Antibody Fv variants against a DUF1259 domain-containing protein

The target is a DUF1259 domain-containing protein: MPKKASLCKQFSRIIRGQSGFAGGKCVATINRNQIKATILGKRFRVTSSFSFESLNQKTGKALCLGRAAFLQKEVNPFISAIRKQGIRVSSIRNEWLFDRPRLIYVNMEAVDKPLAFARKVRRALDAIPS

The starting Fv, numbered sequentially along each chain, is: VH: QVQLQESGPGLVKPSETLSLTCTVSGFSIEDYNWHWVRQAPGKGLEWLGVIDAPDSTEYNTPFTSRLTISVDTSKNQFSLKLSSVTAADTAVYYCARDKRSAFDHWGQGTLVTVSS VL: EIVLTQSPDFQSVTPKEKVTITCRASQSVFRLLHWYQQKPDQSPKLLIKHSSTLESGIPSRFSGSGSGTDFTLTINSLEAEDAATYYCQQENLDPLTFGQGTKLEIK

A model of the two together, with the target as the first chain:
């Protein structure tokens, strides 16, 4: 059985994000450097994060979460794609008052095998034209 | 260059276990998701399953009780075992690499015939 | 399970002509659809990923389009070497599934 840190590297590799593992929680972070965003006229690095924690060693399932940033036109296609994967959407919101372009944040949650969740997230992200 | 090569017996008796190995060269087997796909003679392609990590697999529904996919990282190989085979399991078996949600590399395929 | 239905099953085509193959999904797969070419006695070869992205090394006469349930593979000026069976494959939901195939012959 792979250790949680090794599992976190595989999770992040599938997501195509930077991995970080601490305190029993794995976070994969994606930068969308192609979006040249500002908040209050200052450069802002657009990031999304996906995570797992509370891994049940017996079932292989964990609490899987996401917080992802999207352009307005991407939001509904992403929600349709993520819901087809069976992942619950918990919130859709404006996060910043003075962002340019407008960024919409989507939170999501599931109990799943971490690598299965990672593949489902990657499918939903890839469903949106880049 | 990534290369995939299937190996294993070409003839298997009914009710026995079909066992195949895919040897991967050019990349570490831990870098990508690895799939098995088969093609019955004159028929189309059928996905069997995927292994994402030693203990993380997903199988096509008809095979969940008969199919095991495993990986040996020390040999850079992944394997397929299909138990209780019948003539319907006669097919060319391919291993394949998943690159960004598409099968970008395939093995050459190996024919497995299930016959008395 | 998502069923992919290709059309036509078989087509005899003249070199230099435009060829269009369709793939219809039983439910939306968004743009998560890929196309493969399989020549006799060979492994499948990836042509197009995510509906319209041409794989490196594939001739530009191949193109793909569509999203949702209806997808098209187009060969704009058919060459003799394009005689093969073509498969679509969806990646949206497990189990991953392939279309039944479209066989092209040159005549």
């Amino acid at each position: 059985m792979p250790k949680k840190a090794s599992l976190c590297k595989q999770f992040s590799r599938i997501i195509r994000g930077q991995s970080g593992f601490a305190g029993g929680k794995c976070v994969a972070t994606i930068n969308r450097n192609q979006i040249k965003a500002t908040i209050l006229g200052k450069r802002f690095r657009v990031t999304s994060s996906f995570s797992f924690e509370s891994l049940n060693q017996k079932t292989g399932k964990a609490l899987c979460l996401g917080r992802a940033a999207f352009l307005q036109k991407e939001v509904n296609p992403f929600i349709s794609a993520i819901r087809k994967q069976g992942i619950r959407v918990s919130s859709i919101r404006n996060e910043w008052l003075f962002d340019r372009p407008r960024l919409i944040y989507v939170n999501m949650e599931a109990v799943d095998k971490p690598l299965a969740f990672a593949r489902k997230v990657r499918r939903a992200l890839d469903a949106i034209p880049s | 260059q990534v290369q995939l090569q299937e190996s294993g017996p070409g003839l298997v008796k009914p009710s026995e276990t079909l066992s195949l190995t895919c040897t991967v060269s050019g990349f570490s087997i831990e870098d990508y998701n690895w799939h098995w796909v088969r093609q019955a003679p004159g028929k189309g392609l059928e996905w069997l399953g995927v292994i994402d990590a030693p203990d993380s697999t997903e199988y096509n529904t008809p095979f969940t009780s008969r199919l095991t996919i495993s990986v040996d990282t020390s040999k850079n190989q992944f394997s397929l075992k299909l138990s209780s085979v019948t003539a319907a399991d006669t097919a060319v078996y391919y291993c394949a690499r998943d690159k960004r949600s598409a099968f970008d590399h395939w093995g050459q395929g190996t024919l497995v015939t299930v016959s008395s | 399970e998502i069923v992919l239905t290709q059309s036509p099953d078989f087509q005899s085509v003249t070199p230099k002509e435009k060829v269009t193959i369709t793939c219809r999904a039983s439910q939306s797969v968004f743009r998560l659809l890929h196309w493969y070419q399989q020549k006799p006695d060979q492994s499948p070869k990836l042509l197009i990923k995510h509906s319209s992205t041409l794989e490196s090394g594939i001739p530009s006469r191949f193109s793909g389009s569509g999203s949702g349930t209806d997808f098209t593979l187009t060969i704009n000026s058919l060459e003799a070497e394009d005689a093969a069976t073509y498969y679509c494959q969806q990646e949206n939901l497990d189990p991953l599934t392939f279309g039944q195939g479209t066989k092209l012959e040159i005549k």

Every structure here is a prediction, and every binding outcome is inferred from those structures rather than measured.

In terms of predicted binding, light-chain F30→L is a large step backward from the starting design. In CDR-L1, F30 rests against target S80, A81, K84 and A127, and with leucine the Fv cannot be placed on the target with confidence. Leucine is still hydrophobic, so this helical patch probably needs the breadth of an aromatic ring. The starting design remains the running best.

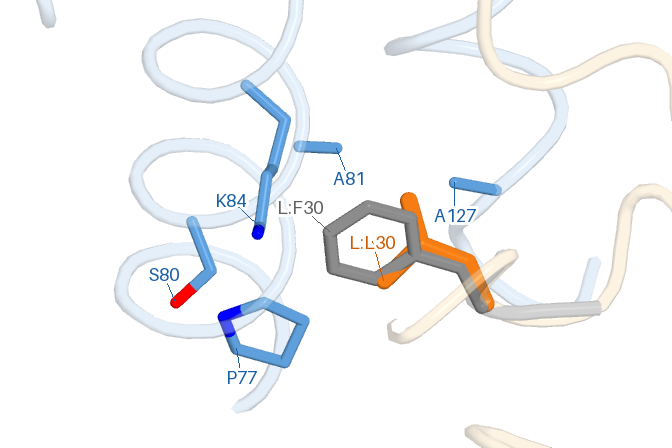
Light-chain F30→L is overlaid on the earlier pose beside target S80, A81, K84 and A127, with the old side chain gray, the new one orange and target residues blue. These views use one predicted model apiece and draw its polar contacts as dashes; the description keeps to bonds found in a majority of the models.

The next design carries light-chain R31→W, and its predicted affinity for the target is much worse. This CDR-L1 arginine hydrogen-bonds to the backbone of target D126 and I128 and lies against A127, where a helix gives way to a loop. Such sites often expose carbonyl oxygens that suit arginine's flexible reach and hydrogen-bond donors. The tryptophan design has no reliable pose, perhaps because a rigid ring cannot do the same job, and it is dropped.

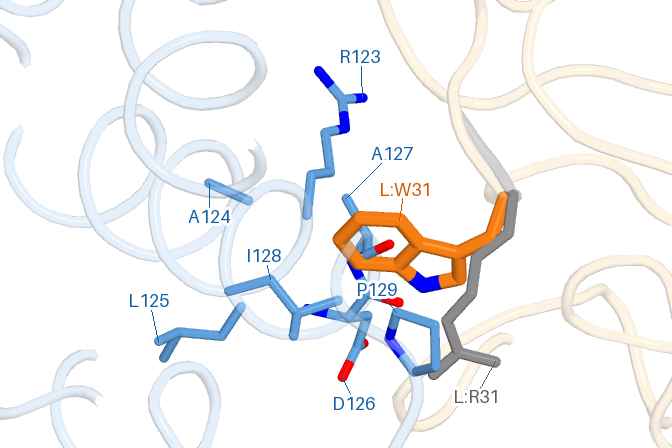
Light-chain R31→W is overlaid on the earlier pose near target D126, A127 and I128.

Against the target, light-chain R31→L is expected to make a far worse binder. Leucine's side chain cannot donate the hydrogen bonds that arginine makes to the target backbone, and again no dependable pose emerges. Since a smaller hydrophobic residue also fares badly, bulk alone is unlikely to explain the tryptophan result. Light-chain R31 stays.

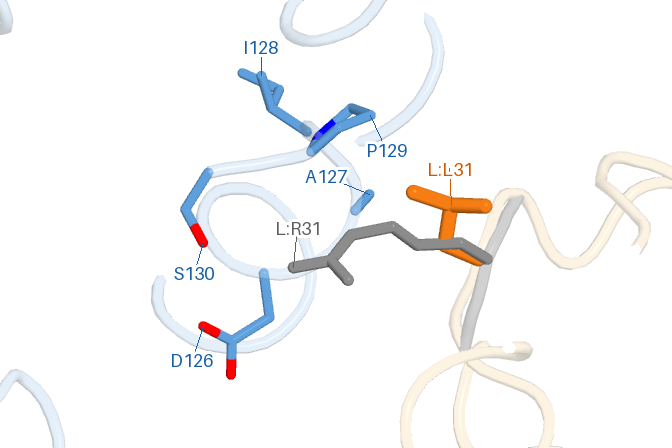
Light-chain R31→L is superimposed on the earlier pose alongside target D126 through S130.

Pairing heavy-chain N33→S with light-chain R31→L appears highly detrimental to modelled binding. Heavy-chain N33, in CDR-H1, only grazes target I14 and R119, while the light-chain mutation again removes the arginine at the helix end. The pose is uncertain, as it is with the leucine alone. The serine does not rescue the design, but little else can be said about it here, and neither mutation is kept.

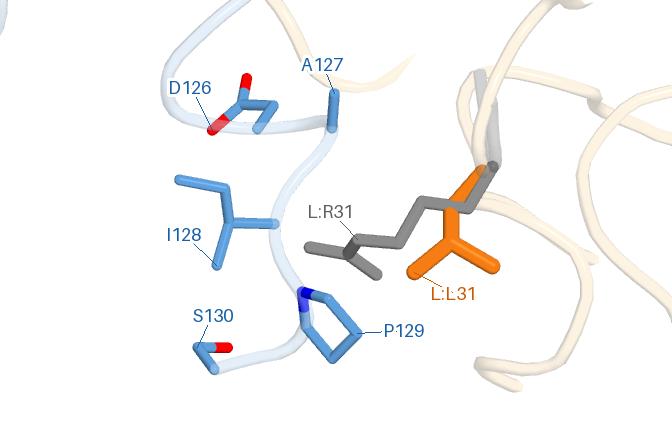
Light-chain R31→L from the paired design is overlaid on the earlier pose near target D126, A127 and I128.

For computed binding, light-chain N92→F is a large improvement over the running best. In CDR-L3, N92 hydrogen-bonds to target Q85 through both its backbone and its side chain. Phenylalanine keeps the backbone bond and settles against target A81, K84 and Q85, overlapping the patch covered by light-chain F30. Burying more of this surface probably outweighs the lost side-chain bond.

Elsewhere, target R13 gains hydrogen bonds with heavy-chain N33 and the backbone of heavy-chain D31, plus a salt bridge with heavy-chain D52. Light-chain Q27 loses its hydrogen bond to target K84, and light-chain D94 its salt bridge to target R119. This design becomes the running best.

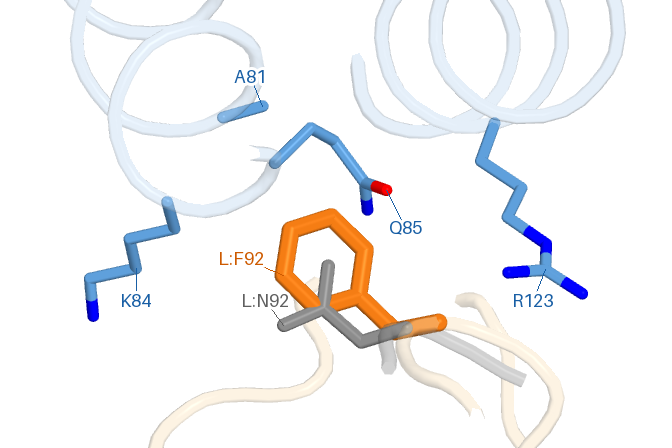
Light-chain N92→F is shown with target A81, K84, Q85 and R123.

With heavy-chain S101→K and light-chain L93→I, predicted affinity for the target worsens. In CDR-H3, S101 brushes target R16 and D126, whereas lysine finds no stable partner. In CDR-L3, isoleucine skims target K84, Q85 and R123 just as leucine does. Heavy-chain D52 loses its salt bridge to target R13, and heavy-chain S56 its packing against target L115. Added positive charge may be unwelcome among the target's arginines, but the two mutations are not tested separately. Both are discarded.

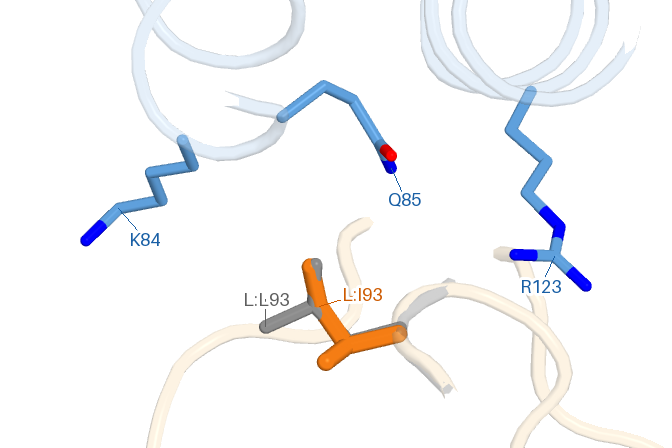
Light-chain L93→I is shown beside target K84, Q85 and R123.

Together, heavy-chain D98→E and S101→L make for a better predicted binder. Both lie in CDR-H3. D98 has no consistent contact, but glutamate, one methylene longer, reaches a salt bridge with target R119. Leucine replaces serine's glancing contacts with packing against target R123 and D126, plausibly along the carbon portions of those side chains.

Heavy-chain D52 also trades its salt bridge with target R13 for a backbone hydrogen bond and comes against target I14, while light-chain E91 gains a salt bridge to target R123. Either mutation could account for the gain, and both enter the running best.

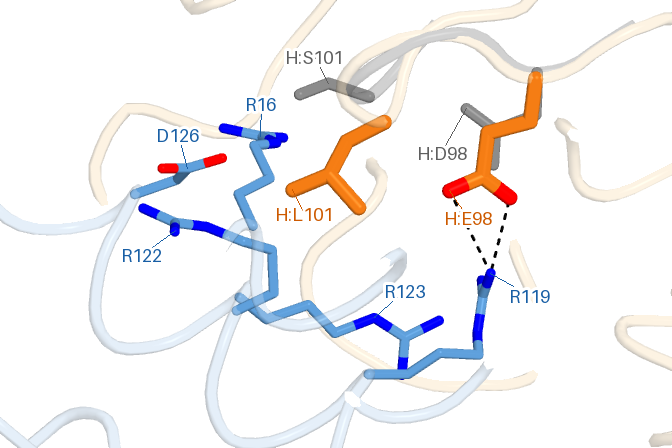
Heavy-chain D98→E and S101→L are shown with target R16, R119, R123 and D126.

The combination of heavy-chain E98→D and R100→F appears strongly detrimental to predicted binding. Returning to aspartate gives up the salt bridge with target R119. Heavy-chain R100 sits close to the similarly charged target R16, and phenylalanine instead lies against target R16, G17 and Q18. That looks attractive locally, but the Fv adopts a different pose, so the new packing is not simply added to the old interface. The running best is unchanged.

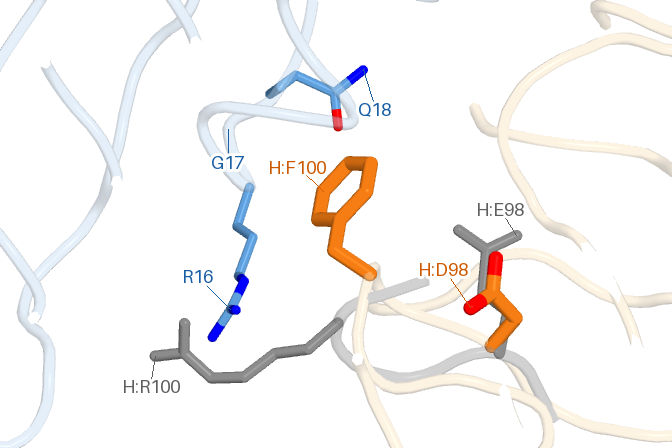
Heavy-chain E98→D and R100→F are shown with target R16, G17 and Q18, with the earlier binder overlaid on the new pose.

In terms of modelled binding, heavy-chain L101→W with light-chain F92→I is a major step backward. The pair replaces both the leucine resting on target R123 and D126 and the ring covering target A81, K84 and Q85, and no trustworthy pose results. Tryptophan may be too large for the first site, or branched isoleucine a poor match for the second. Neither is carried forward.

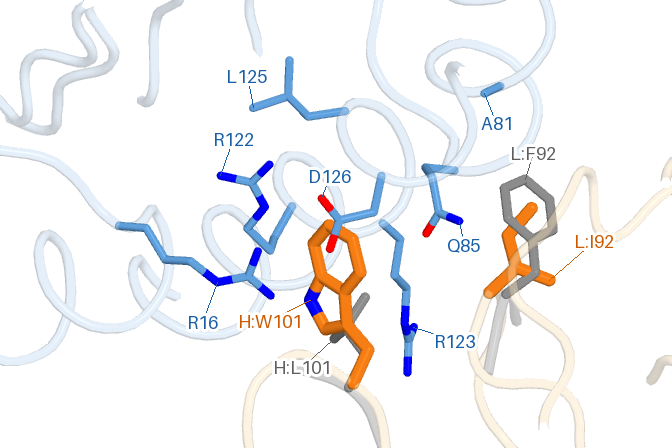
Heavy-chain L101→W and light-chain F92→I are overlaid on the earlier pose near target A81, Q85, R123 and D126.

Another design introduces heavy-chain D31→W, and computed affinity falls sharply. In CDR-H1, D31 makes a backbone hydrogen bond to target R13, which gives way to tryptophan packing against target K9 and R13. Heavy-chain D52 loses its contacts with target R13 and I14, and light-chain E91 its salt bridge to target R123. The large ring seems to gain its contact by disturbing others across the interface, so aspartate is retained.

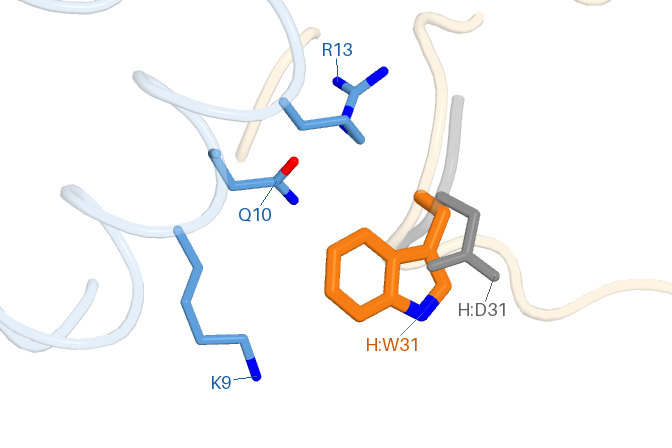
Heavy-chain D31→W is shown beside target K9, Q10 and R13.

Heavy-chain D31→E with light-chain R31→G is predicted to make a much worse binder. Glutamate preserves the backbone hydrogen bond to target R13. Glycine, however, keeps neither the arginine's hydrogen bond to the target D126 backbone nor its packing against A127 and P129. Light-chain L32 also loses its packing with target D126, and heavy-chain D52 its contacts with target R13 and I14. The single mutations at light-chain 31 make glycine the likelier cause, though glutamate may contribute. Both are dropped.

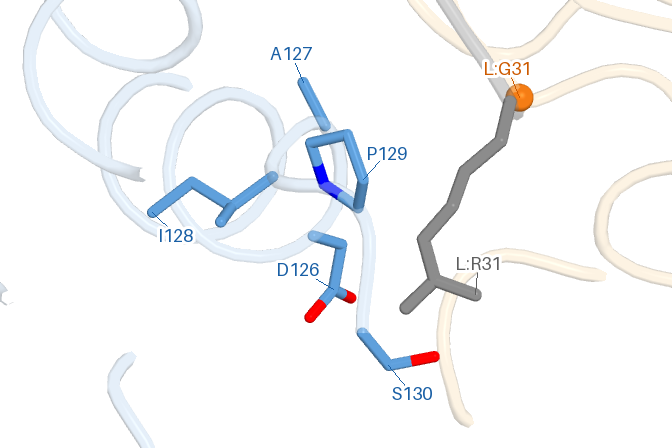
Light-chain R31→G is shown alongside target D126 through S130.

Combining heavy-chain N33→S with light-chain E91→S appears beneficial to predicted binding. At heavy-chain 33, a hydrogen bond to target R13 fades to a marginal contact. At light-chain 91, in CDR-L3, serine gives up salt bridges to target R119 and R123 but keeps the backbone hydrogen bond to R123. Meanwhile, heavy-chain D52 switches back from a backbone hydrogen bond to a salt bridge with target R13, and heavy-chain A53 gains a backbone hydrogen bond to target Q10.

The contacts at the mutated positions do not explain the gain, although smaller side chains may let neighbouring loops settle better. The pair is carried forward in the running best.

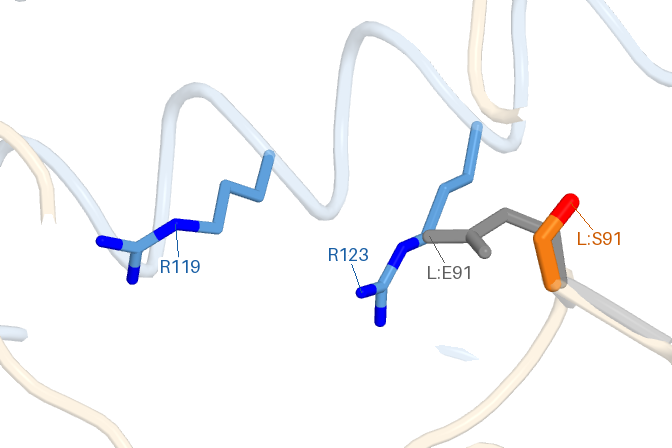
Light-chain E91→S is shown with target R119 and R123.

For expected binding, heavy-chain S33→F with heavy-chain R100→W is a step backward from the running best. Where serine only brushes target R13, phenylalanine presses against target I14, L115 and R119. Tryptophan replaces the like-charge approach to target R16 with packing. The pose shifts, giving heavy-chain D31 packing and a salt bridge with target R13 and bringing heavy-chain P54 against target L115. However, heavy-chain D52 loses its salt bridges to target R13 and R119, and heavy-chain E30 its backbone hydrogen bond to R13. These losses may outweigh the added packing, and the design is set aside.

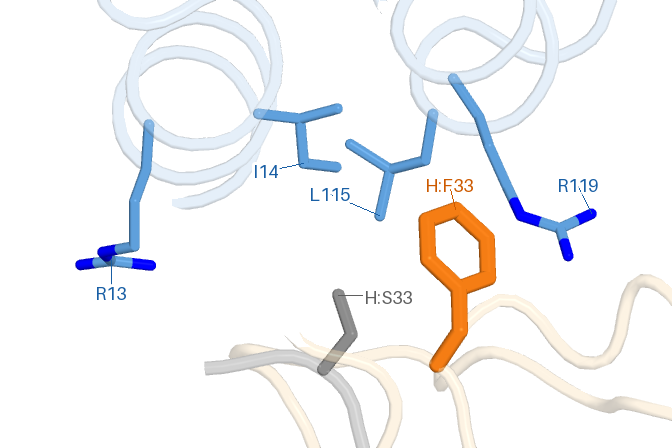
Heavy-chain S33→F is shown among target R13, I14, L115 and R119.

With light-chain R31→S and S91→D, modelled affinity drops steeply. Serine still hydrogen-bonds to the target D126 backbone but lacks arginine's packing against A127. Aspartate keeps the backbone hydrogen bond to target R123, adding a charge without forming a salt bridge. Light-chain H50 loses its packing with target D126 and heavy-chain E30 its backbone bond to target R13, while heavy-chain P54 picks up target P2. A hydrogen bond alone may be insufficient at light-chain 31, though the aspartate could share the blame. Neither mutation is kept.

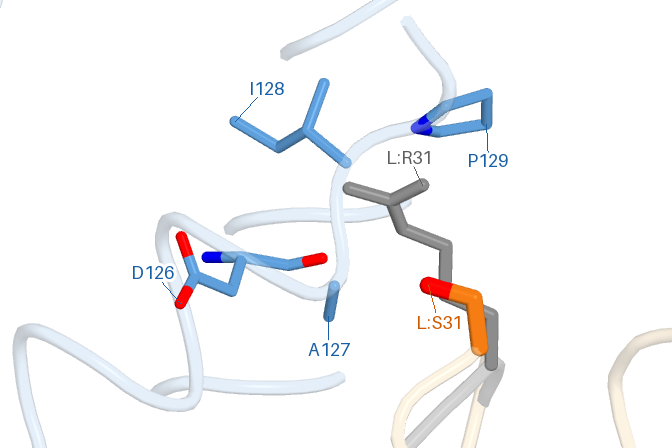
Light-chain R31→S is shown near target D126, A127, I128 and P129.

Against the target, heavy-chain Y32→M makes for an essentially unchanged binder in the prediction. Both side chains at this CDR-H1 position make only faint contact with target R13, which probably explains the tolerance. Heavy-chain E30 loses its backbone hydrogen bond to target R13 without evident cost. The running best keeps its tyrosine.

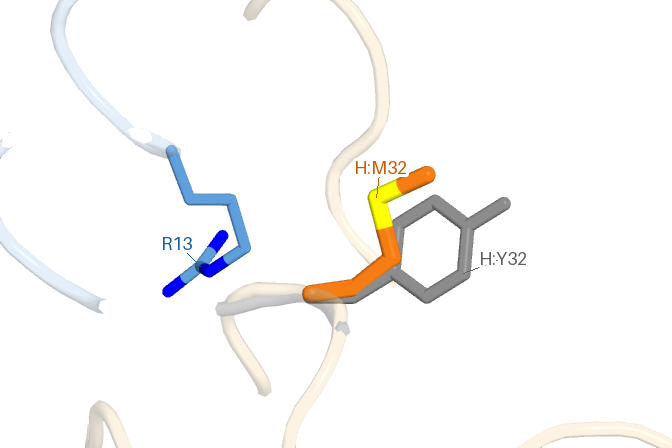
Heavy-chain Y32→M is shown beside target R13.

The best design overall carries heavy-chain N33→S, D98→E and S101→L with light-chain E91→S and N92→F. Its interface is confidently modelled, and it is predicted to bind far better than the starting design.

Its sequence is: VH: QVQLQESGPGLVKPSETLSLTCTVSGFSIEDYSWHWVRQAPGKGLEWLGVIDAPDSTEYNTPFTSRLTISVDTSKNQFSLKLSSVTAADTAVYYCAREKRLAFDHWGQGTLVTVSS VL: EIVLTQSPDFQSVTPKEKVTITCRASQSVFRLLHWYQQKPDQSPKLLIKHSSTLESGIPSRFSGSGSGTDFTLTINSLEAEDAATYYCQQSFLDPLTFGQGTKLEIK

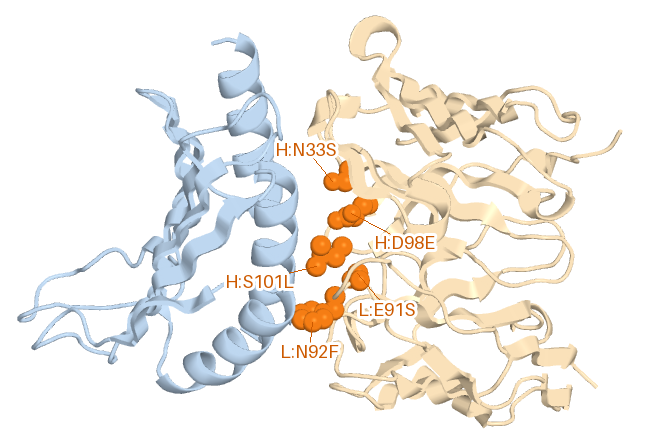
The whole final complex is shown with the target pale blue, the binder pale orange and the side chains that differ from the start as orange spheres.

On the light chain, the predictions favor aromatic rings at 30 and 92, covering the helical patch around target A81 and K84, and arginine at 31, meeting the target D126 backbone and A127. Single mutations support each of these choices. Light-chain L32 and H50 add packing around target D126, as does heavy-chain L101, where a medium-sized hydrophobic side chain seems to fit.

The target's basic residues are met by acidic partners: heavy-chain D52 pairs with target R13 and R119, heavy-chain E58 with target K113 and R119, and light-chain D94 with target R123. Glutamate at heavy-chain 98 and serines at heavy-chain 33 and light-chain 91 are favored only as parts of paired mutations, and the heavy-chain E98 salt bridge is not among the final design's main contacts.

The predictions argue against replacing light-chain F30 with leucine, giving up light-chain R31 or putting tryptophan at heavy-chain 31. Paired designs also cast doubt on aromatics at heavy-chain 33, 100 and 101, and on lysine at 101. New packing is favored where it preserves the pose and the heavy chain's polar contacts with target R13 and R119.